Student: Which surface does this minibinder cover on its target, a FabA-like domain protein from Paenibacillus?

The target: MLLRLGGMHDSKMIEIRERSALVNMLPHQPPFRFVDHVTDYAAGKELKASFYPEPLREVLGDQQHPPASVLIEGLAQTAVIFVQLETDPLQPHEIPLLGKVEASIDGRVDWNAVISYKVTPIRLGRSQAALHGEVWANGERAICATLYVAISGREEKGVIA

The starting binder, 63 residues long: MSAEEILKIDKKKLKEYMEEIMAWYAGLKDEELKKEIFEIIEKLFRYAERQMEEIMRRVERRQ

Structure prediction before any mutation:
Amino acid sequence: MLLRLGGMHDSKMIEIRERSALVNMLPHQPPFRFVDHVTDYAAGKELKASFYPEPLREVLGDQQHPPASVLIEGLAQTAVIFVQLETDPLQPHEIPLLGKVEASIDGRVDWNAVISYKVTPIRLGRSQAALHGEVWANGERAICATLYVAISGREEKGVIA
Amino acid sequence: MSAEEILKIDKKKLKEYMEEIMAWYAGLKDEELKKEIFEIIEKLFRYAERQMEEIMRRVERRQ
């Protein structure tokens, strides 16, 4: 409780830092991480996160807008954080799997807009989860999706010589 | 270990990581989305390789 020494200002700094660290629960590493910060978490109810896509523009090339596939993957990454918060963090032998996505693309977002992800549970389980996800920018919903994710163990046989 | 040997090791690790990430989507039922995700992964990892090579060139010029 290092930050309990301060007032309410210190408590807000602890909360902000802890939410920023939540993206580190992802096995997804740069350059393949499309979530910058968790912005809000309500246990059992929702997780919100943000992403600024403009730095990807130079890497991904000629597109006028962030691809929907990037944004859908960002939702999936947000969902993986939420599942871990609602169950348990990933163990070293576990991997996230994306099994199915049912998405409606209602609009496009600009490269210089801050993306907001929102995920809510339909069904939560560690080995299988279904979540509703939304992508927002500039007060408008660009994508609405149902995401089916799983956390699976990799079986590995060690041989001791 | 030489700078070239270190670069080879780092590129191998990057390639192994790319292949691991692709396994996370191998079962994705939406084939169009899966293809797009694989293309994004490939572009991002090629960019990362170029950055590693540029860093190594800078180190070699300073020696």

Tutor: It covers the target's loop from P27 to F34, the strand from I95 to V101, and helical patches around V59 and S69, using two helices and the loop between them. All structures and binding outcomes here are computed predictions, not assay measurements.

Student: Each round makes one substitution in the running best, initially the starting binder. What's the predicted binding verdict on L28V?

Tutor: Unfavorable: much weaker binding. In the binder's loop, L28 rests on target L98 and K100. Valine keeps no steady contact, and the binder's K29 loses its backbone hydrogen bond to target G99. The shorter side chain probably cannot reach the strand.

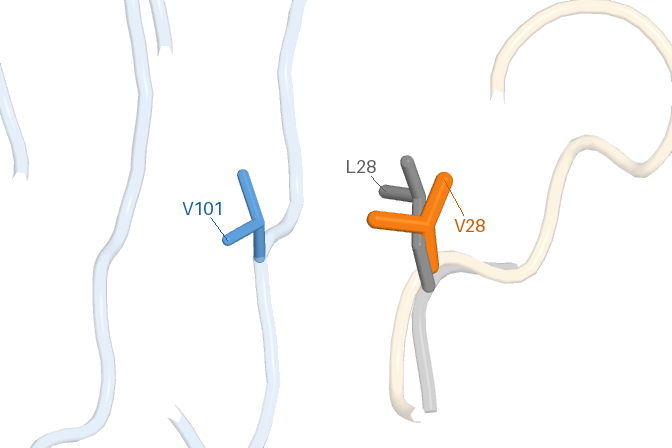
L28V near target V101, with the old binder laid onto the new pose, the old side chain gray, the new one orange and the target blue. The close-ups each come from a single predicted structure, whose polar contacts are dashed; the text counts only contacts that most of the models share.

Student: Is E36I predicted to raise, lower or preserve binding?

Tutor: Lower it, sharply. E36, in the binder's second helix, lies against target S69. With isoleucine, the binder has no reliable placement, so there are no new contacts to interpret. A hydrophobic side chain may suit this polar neighbor poorly.

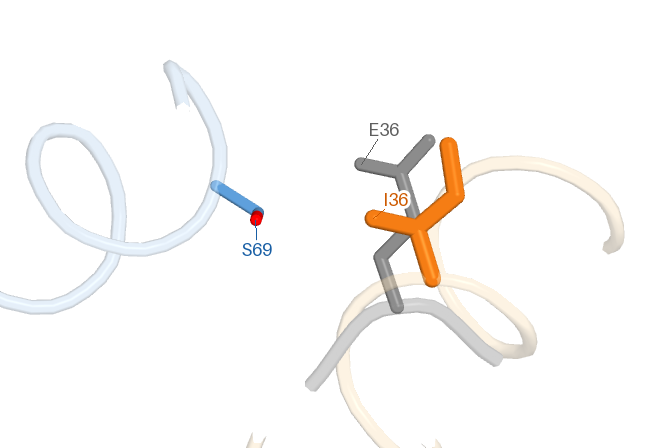
E36I beside target S69.

Student: Gain, loss or no change from W24F?

Tutor: A predicted loss. W24, in the first helix, touches target P27, H28, I95 and P96. Phenylalanine keeps the backbone hydrogen bond to target L98 but sits against A76, V80 and P96 through L98. The binder's Y17 and Y25 lose hydrogen bonds to the target loop, a cost that may outweigh the new packing.

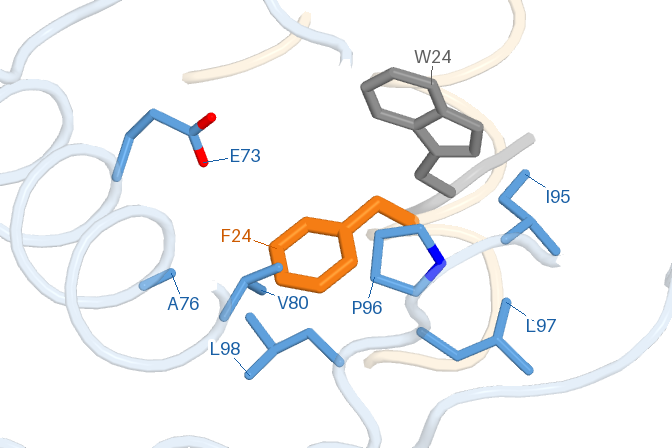
W24F with target E73, A76, V80 and I95 through L98.

Student: True or false: compared with the running best, I37A changes binding very little.

Tutor: False; predicted binding deteriorates greatly. I37, in the second helix, only grazes target F32, E73 and L98, yet alanine leaves the binding pose uncertain. Such light contacts don't explain that. Isoleucine's bulk may help hold the binder's helices together.

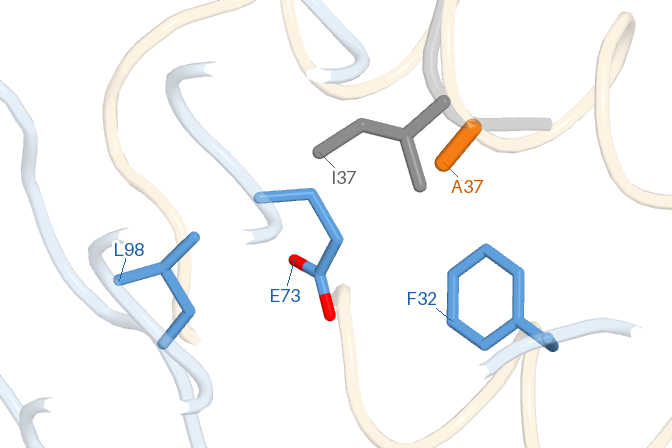
I37A, laid onto the earlier design's pose, with target F32, E73 and L98.

Student: Can the Y17D variant out-bind the running best?

Tutor: Yes, by a wide predicted margin. Y17, in the first helix, hydrogen-bonds to the backbone of target P27 and Q29. Aspartate keeps the Q29 bond and nestles against H28 and F32. The binder's L14 now reaches target P31 and F32, and its M18 reaches F32. The smaller residue seems to let the helix settle onto this hydrophobic patch, outweighing lost contacts at target H28, L98 and G99. Y17D joins the running best.

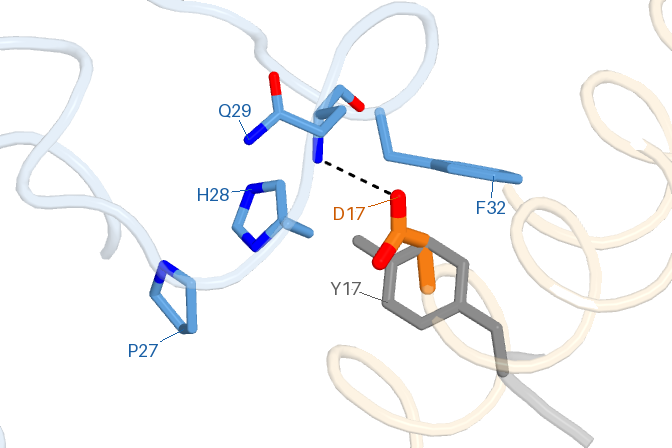
Y17D with target P27, H28, Q29 and F32.

Student: What's the verdict on D17I?

Tutor: Unfavorable: far weaker predicted binding. Isoleucine still touches target F32, but it leaves H28 and has no polar group to bond with the Q29 backbone. The binder's L14 also comes off target P31, and its E20 loses a salt bridge to target R154. Being smaller than tyrosine is apparently not enough.

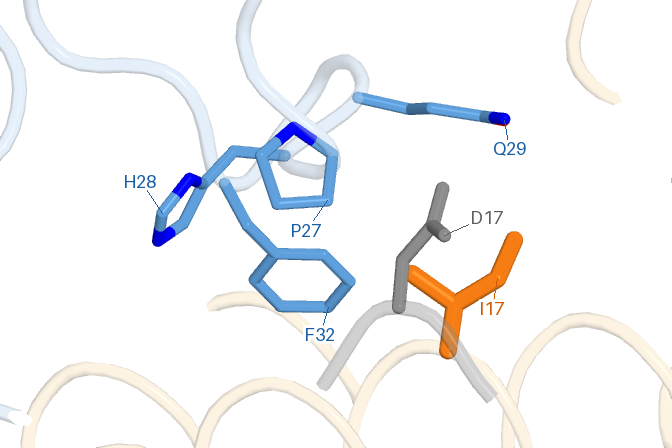
D17I with target P27, H28, Q29 and F32.

Student: Does Y25D raise, lower or preserve binding?

Tutor: It preserves it, in the prediction. Y25, in the first helix, hydrogen-bonds to target E73 and packs against L98. Aspartate gives up both and puts a negative charge near E73, which should be repulsive. Renewed contacts from the binder's loop to target L98 and G99 may compensate. The running best keeps tyrosine.

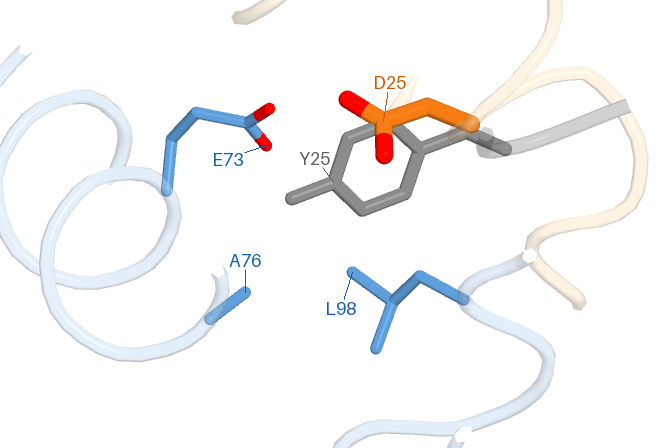
Y25D with target E73, A76 and L98.

Student: Gain, loss or no change from Y47R?

Tutor: No change is predicted. Y47, in the second helix, hydrogen-bonds to target E58 and leans on V59. Arginine forms a salt bridge with E58 and still touches V59. Both offer a hydrogen-bond donor on a long side chain, which may make this an even trade. Y47 stays.

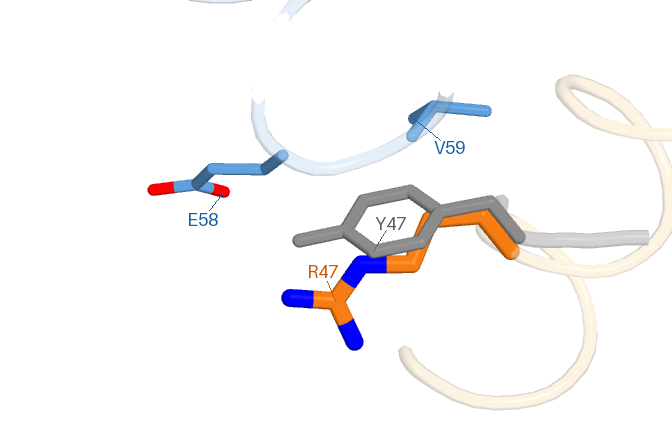
Y47R with target E58 and V59.

Student: True or false: D17N changes binding very little.

Tutor: False; predicted binding deteriorates. Asparagine hydrogen-bonds to the backbone of both target P27 and Q29, but it leaves H28. As with isoleucine, the binder's L14 loses target P31 and its E20 loses R154. Since asparagine is about aspartate's size, the negative charge or its bonding geometry probably matters.

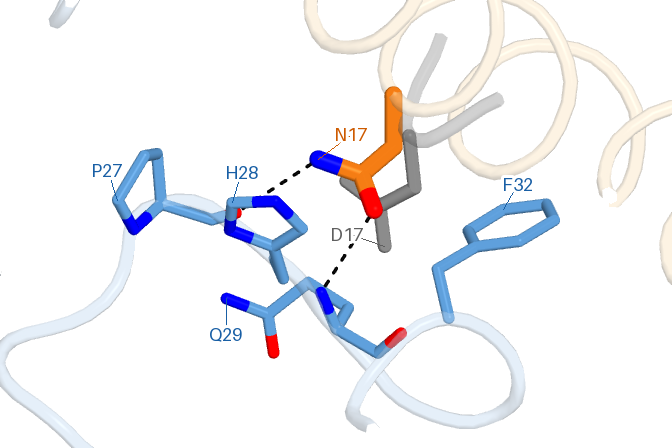
D17N with target P27, H28, Q29 and F32.

Student: Can E36N out-bind the running best?

Tutor: No, the prediction is a tie. In this design the binder's E36 only brushes target S69, and asparagine does the same. A neutral polar side chain seems able to stand in for the charged one, but the substitution is not carried forward.

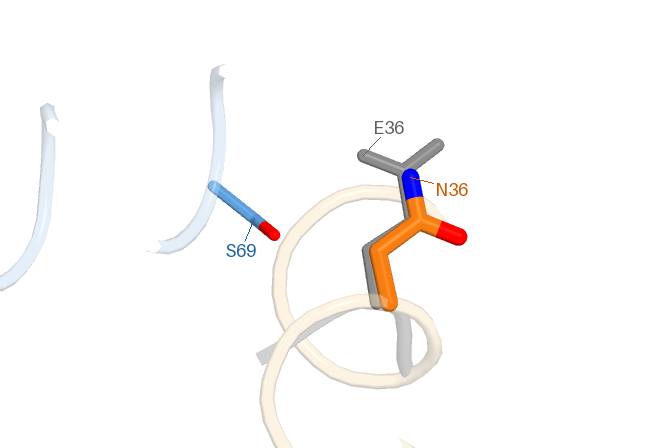
E36N beside target S69.

Student: What's the verdict on E20N?

Tutor: Indifferent: no real change in predicted binding. E20, in the first helix, touches target P27 and I95 and pairs with R154. The shorter, uncharged asparagine is left just skimming R154. That salt bridge therefore looks dispensable, and its loss alone is unlikely to explain the position 17 results. E20 stays.

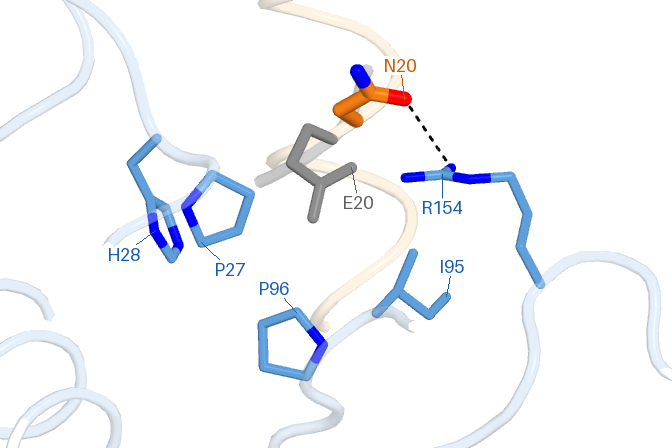
E20N with target P27, H28, I95, P96 and R154.

Student: Does L14H raise, lower or preserve binding?

Tutor: It lowers predicted binding greatly. L14, in the first helix, covers target P31 and F32. Histidine makes no lasting contact, and the binder's M18 loses F32 too. A polar ring is probably a poor replacement for leucine on this greasy patch.

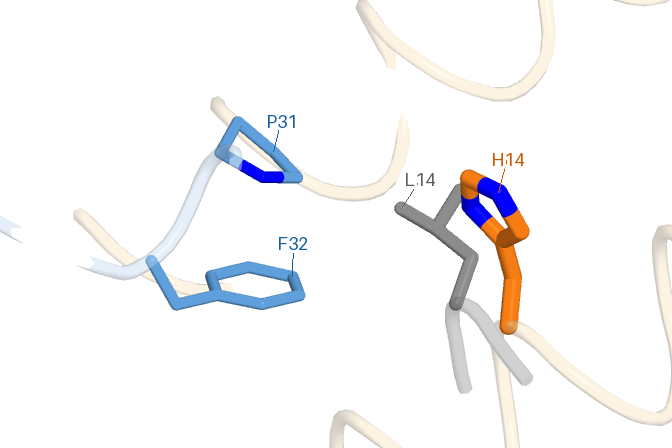
L14H with target P31 and F32.

Student: Gain, loss or no change from L28Y?

Tutor: No predicted change. The binder's L28 now touches only target K100, whereas tyrosine lies along L98 through V101. The binder's L33 loses target V101, however, so contact may partly be redistributed. Together with the valine result, this suggests the position needs reach but gains little from extra bulk. Leucine remains.

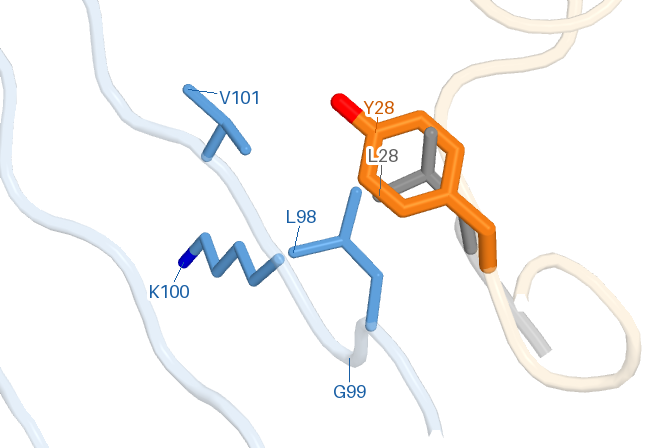
L28Y with target L98, G99, K100 and V101.

Student: True or false: E36Y changes binding very little.

Tutor: False; predicted binding deteriorates steeply. Tyrosine, like glutamate, hardly meets target S69. Farther off, the binder's L44 loses target L56 and its E20 loses I95 and R154. The local contacts don't explain the drop, though tyrosine, like isoleucine, is bulky and largely hydrophobic.

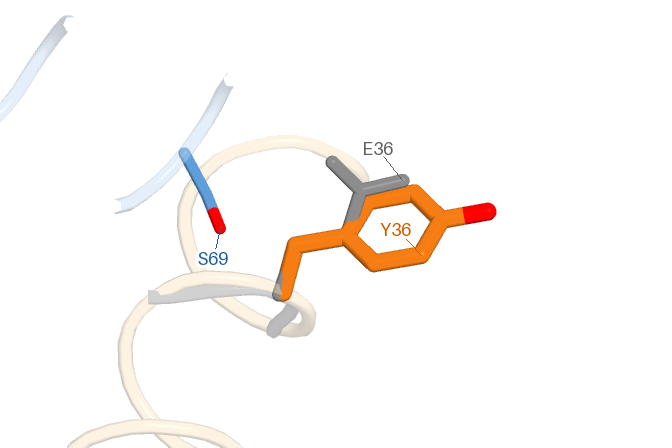
E36Y beside target S69.

Student: Can I37P out-bind the running best?

Tutor: No, it is predicted to fall far short. The binder's I37 sits against target S69 here, and with proline no dependable pose emerges. Proline lacks the backbone hydrogen a helix needs and, like alanine, removes hydrophobic bulk. Either effect could unsettle the second helix.

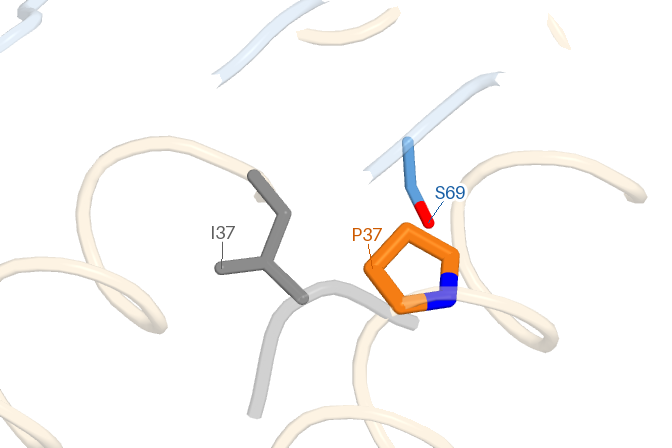
I37P beside target S69.

Student: What's the verdict on E36A?

Tutor: Unfavorable: weaker predicted binding, though less severely than with isoleucine or tyrosine. Alanine grazes target S69 just as glutamate does, so the contacts offer little explanation. Across the variants at binder position 36, polarity seems helpful and hydrophobic bulk especially costly.

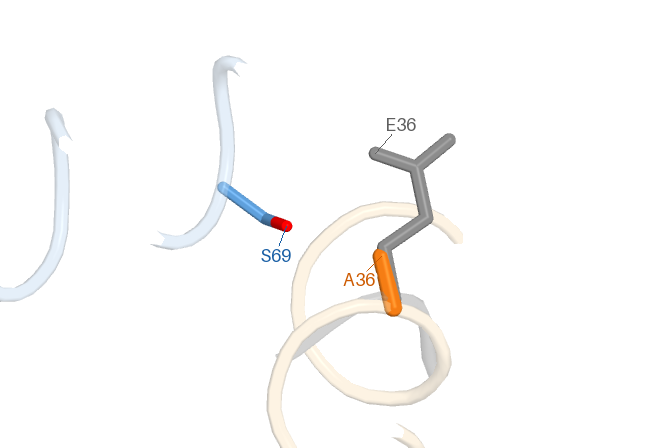
E36A beside target S69.

Student: Does W24T raise, lower or preserve binding?

Tutor: It raises predicted binding. The binder's W24 spreads across target P27, H28, Q77, V80, I95, P96 and L98. Threonine packs only on I95 and P96 and retains the backbone hydrogen bond to L98. Less contact does better, perhaps because a compact residue fits the strand's edge more easily than a ring. That would also fit phenylalanine's loss, although that came before Y17D. W24T joins the running best.

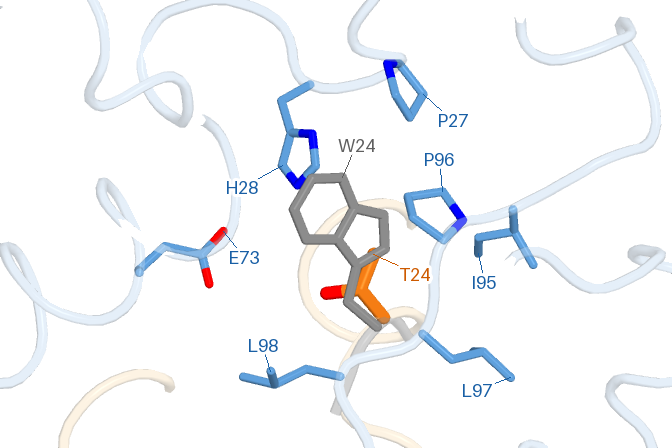
W24T with target P27, H28, E73 and I95 through L98.

Student: Gain, loss or no change from M18Y?

Tutor: A large predicted loss. Both side chains touch target F32 from the first helix. With tyrosine, the binder's T24 shifts from target I95 toward the P96 backbone and L97, while its I21 loses target E73 and its I37 loses S69. The rigid ring may nudge the helices out of place where flexible methionine fits.

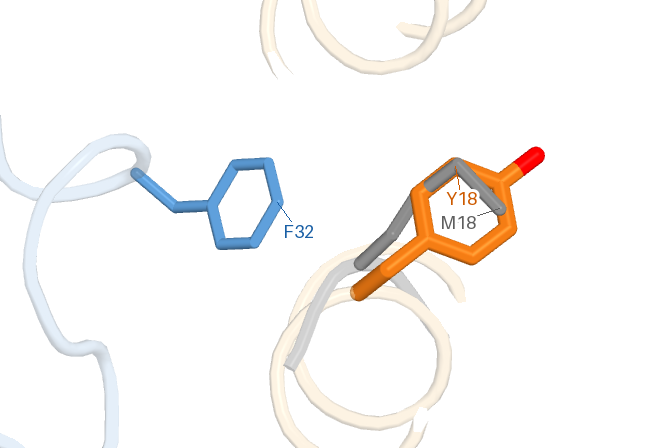
M18Y beside target F32.

Student: True or false: K43R changes binding very little.

Tutor: True, as predicted. K43, in the second helix, scarcely reaches target V59 and L60. Arginine hydrogen-bonds to the V59 backbone, packs on L60 and forms a salt bridge with D62. However, the binder's Y47 loses its hydrogen bond to target E58, and its I37 leaves E73. The exchanges may cancel, and lysine stays.

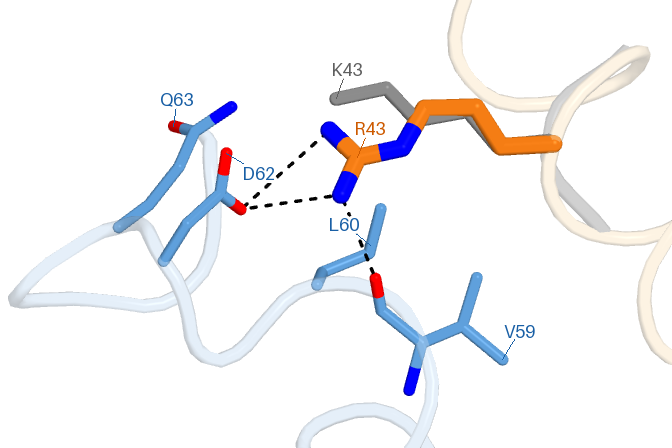
K43R with target V59, L60, D62 and Q63.

Student: Which design comes out best overall?

Tutor: The one carrying Y17D and W24T. It has a confidently modelled interface and is predicted to bind far better than the starting binder.

Its sequence: MSAEEILKIDKKKLKEDMEEIMATYAGLKDEELKKEIFEIIEKLFRYAERQMEEIMRRVERRQ

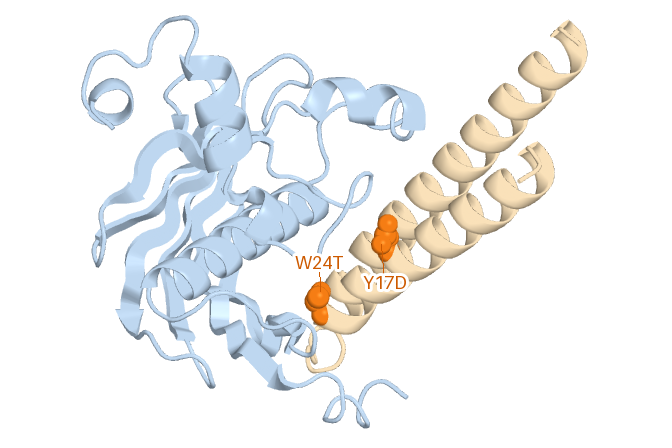
The final complex, with the target pale blue, the binder pale orange and the side chains that differ from the start as orange spheres.

Student: So what does this target want from a binder?

Tutor: The predictions favor hydrophobic cover around target P31 and F32, with leucine at binder position 14 and flexible methionine at 18. The binder's I21, I41, L44 and F45 also converge on F32, though their individual importance is untested. Position 17 does best with aspartate against the target loop. Position 24 favors compact threonine, with its backbone bonded to target L98. Position 28 wants enough length to reach the strand, 37 wants isoleucine's bulk, and 36 wants a polar residue such as glutamate or asparagine.

Binder positions 20, 25, 43 and 47 tolerate the substitutions tried, and the new salt bridges bring no predicted gain. The predictions argue against histidine at 14, tyrosine, isoleucine or asparagine at 17, tyrosine at 18, aromatic rings at 24, valine at 28, hydrophobic residues at 36, and alanine or proline at 37.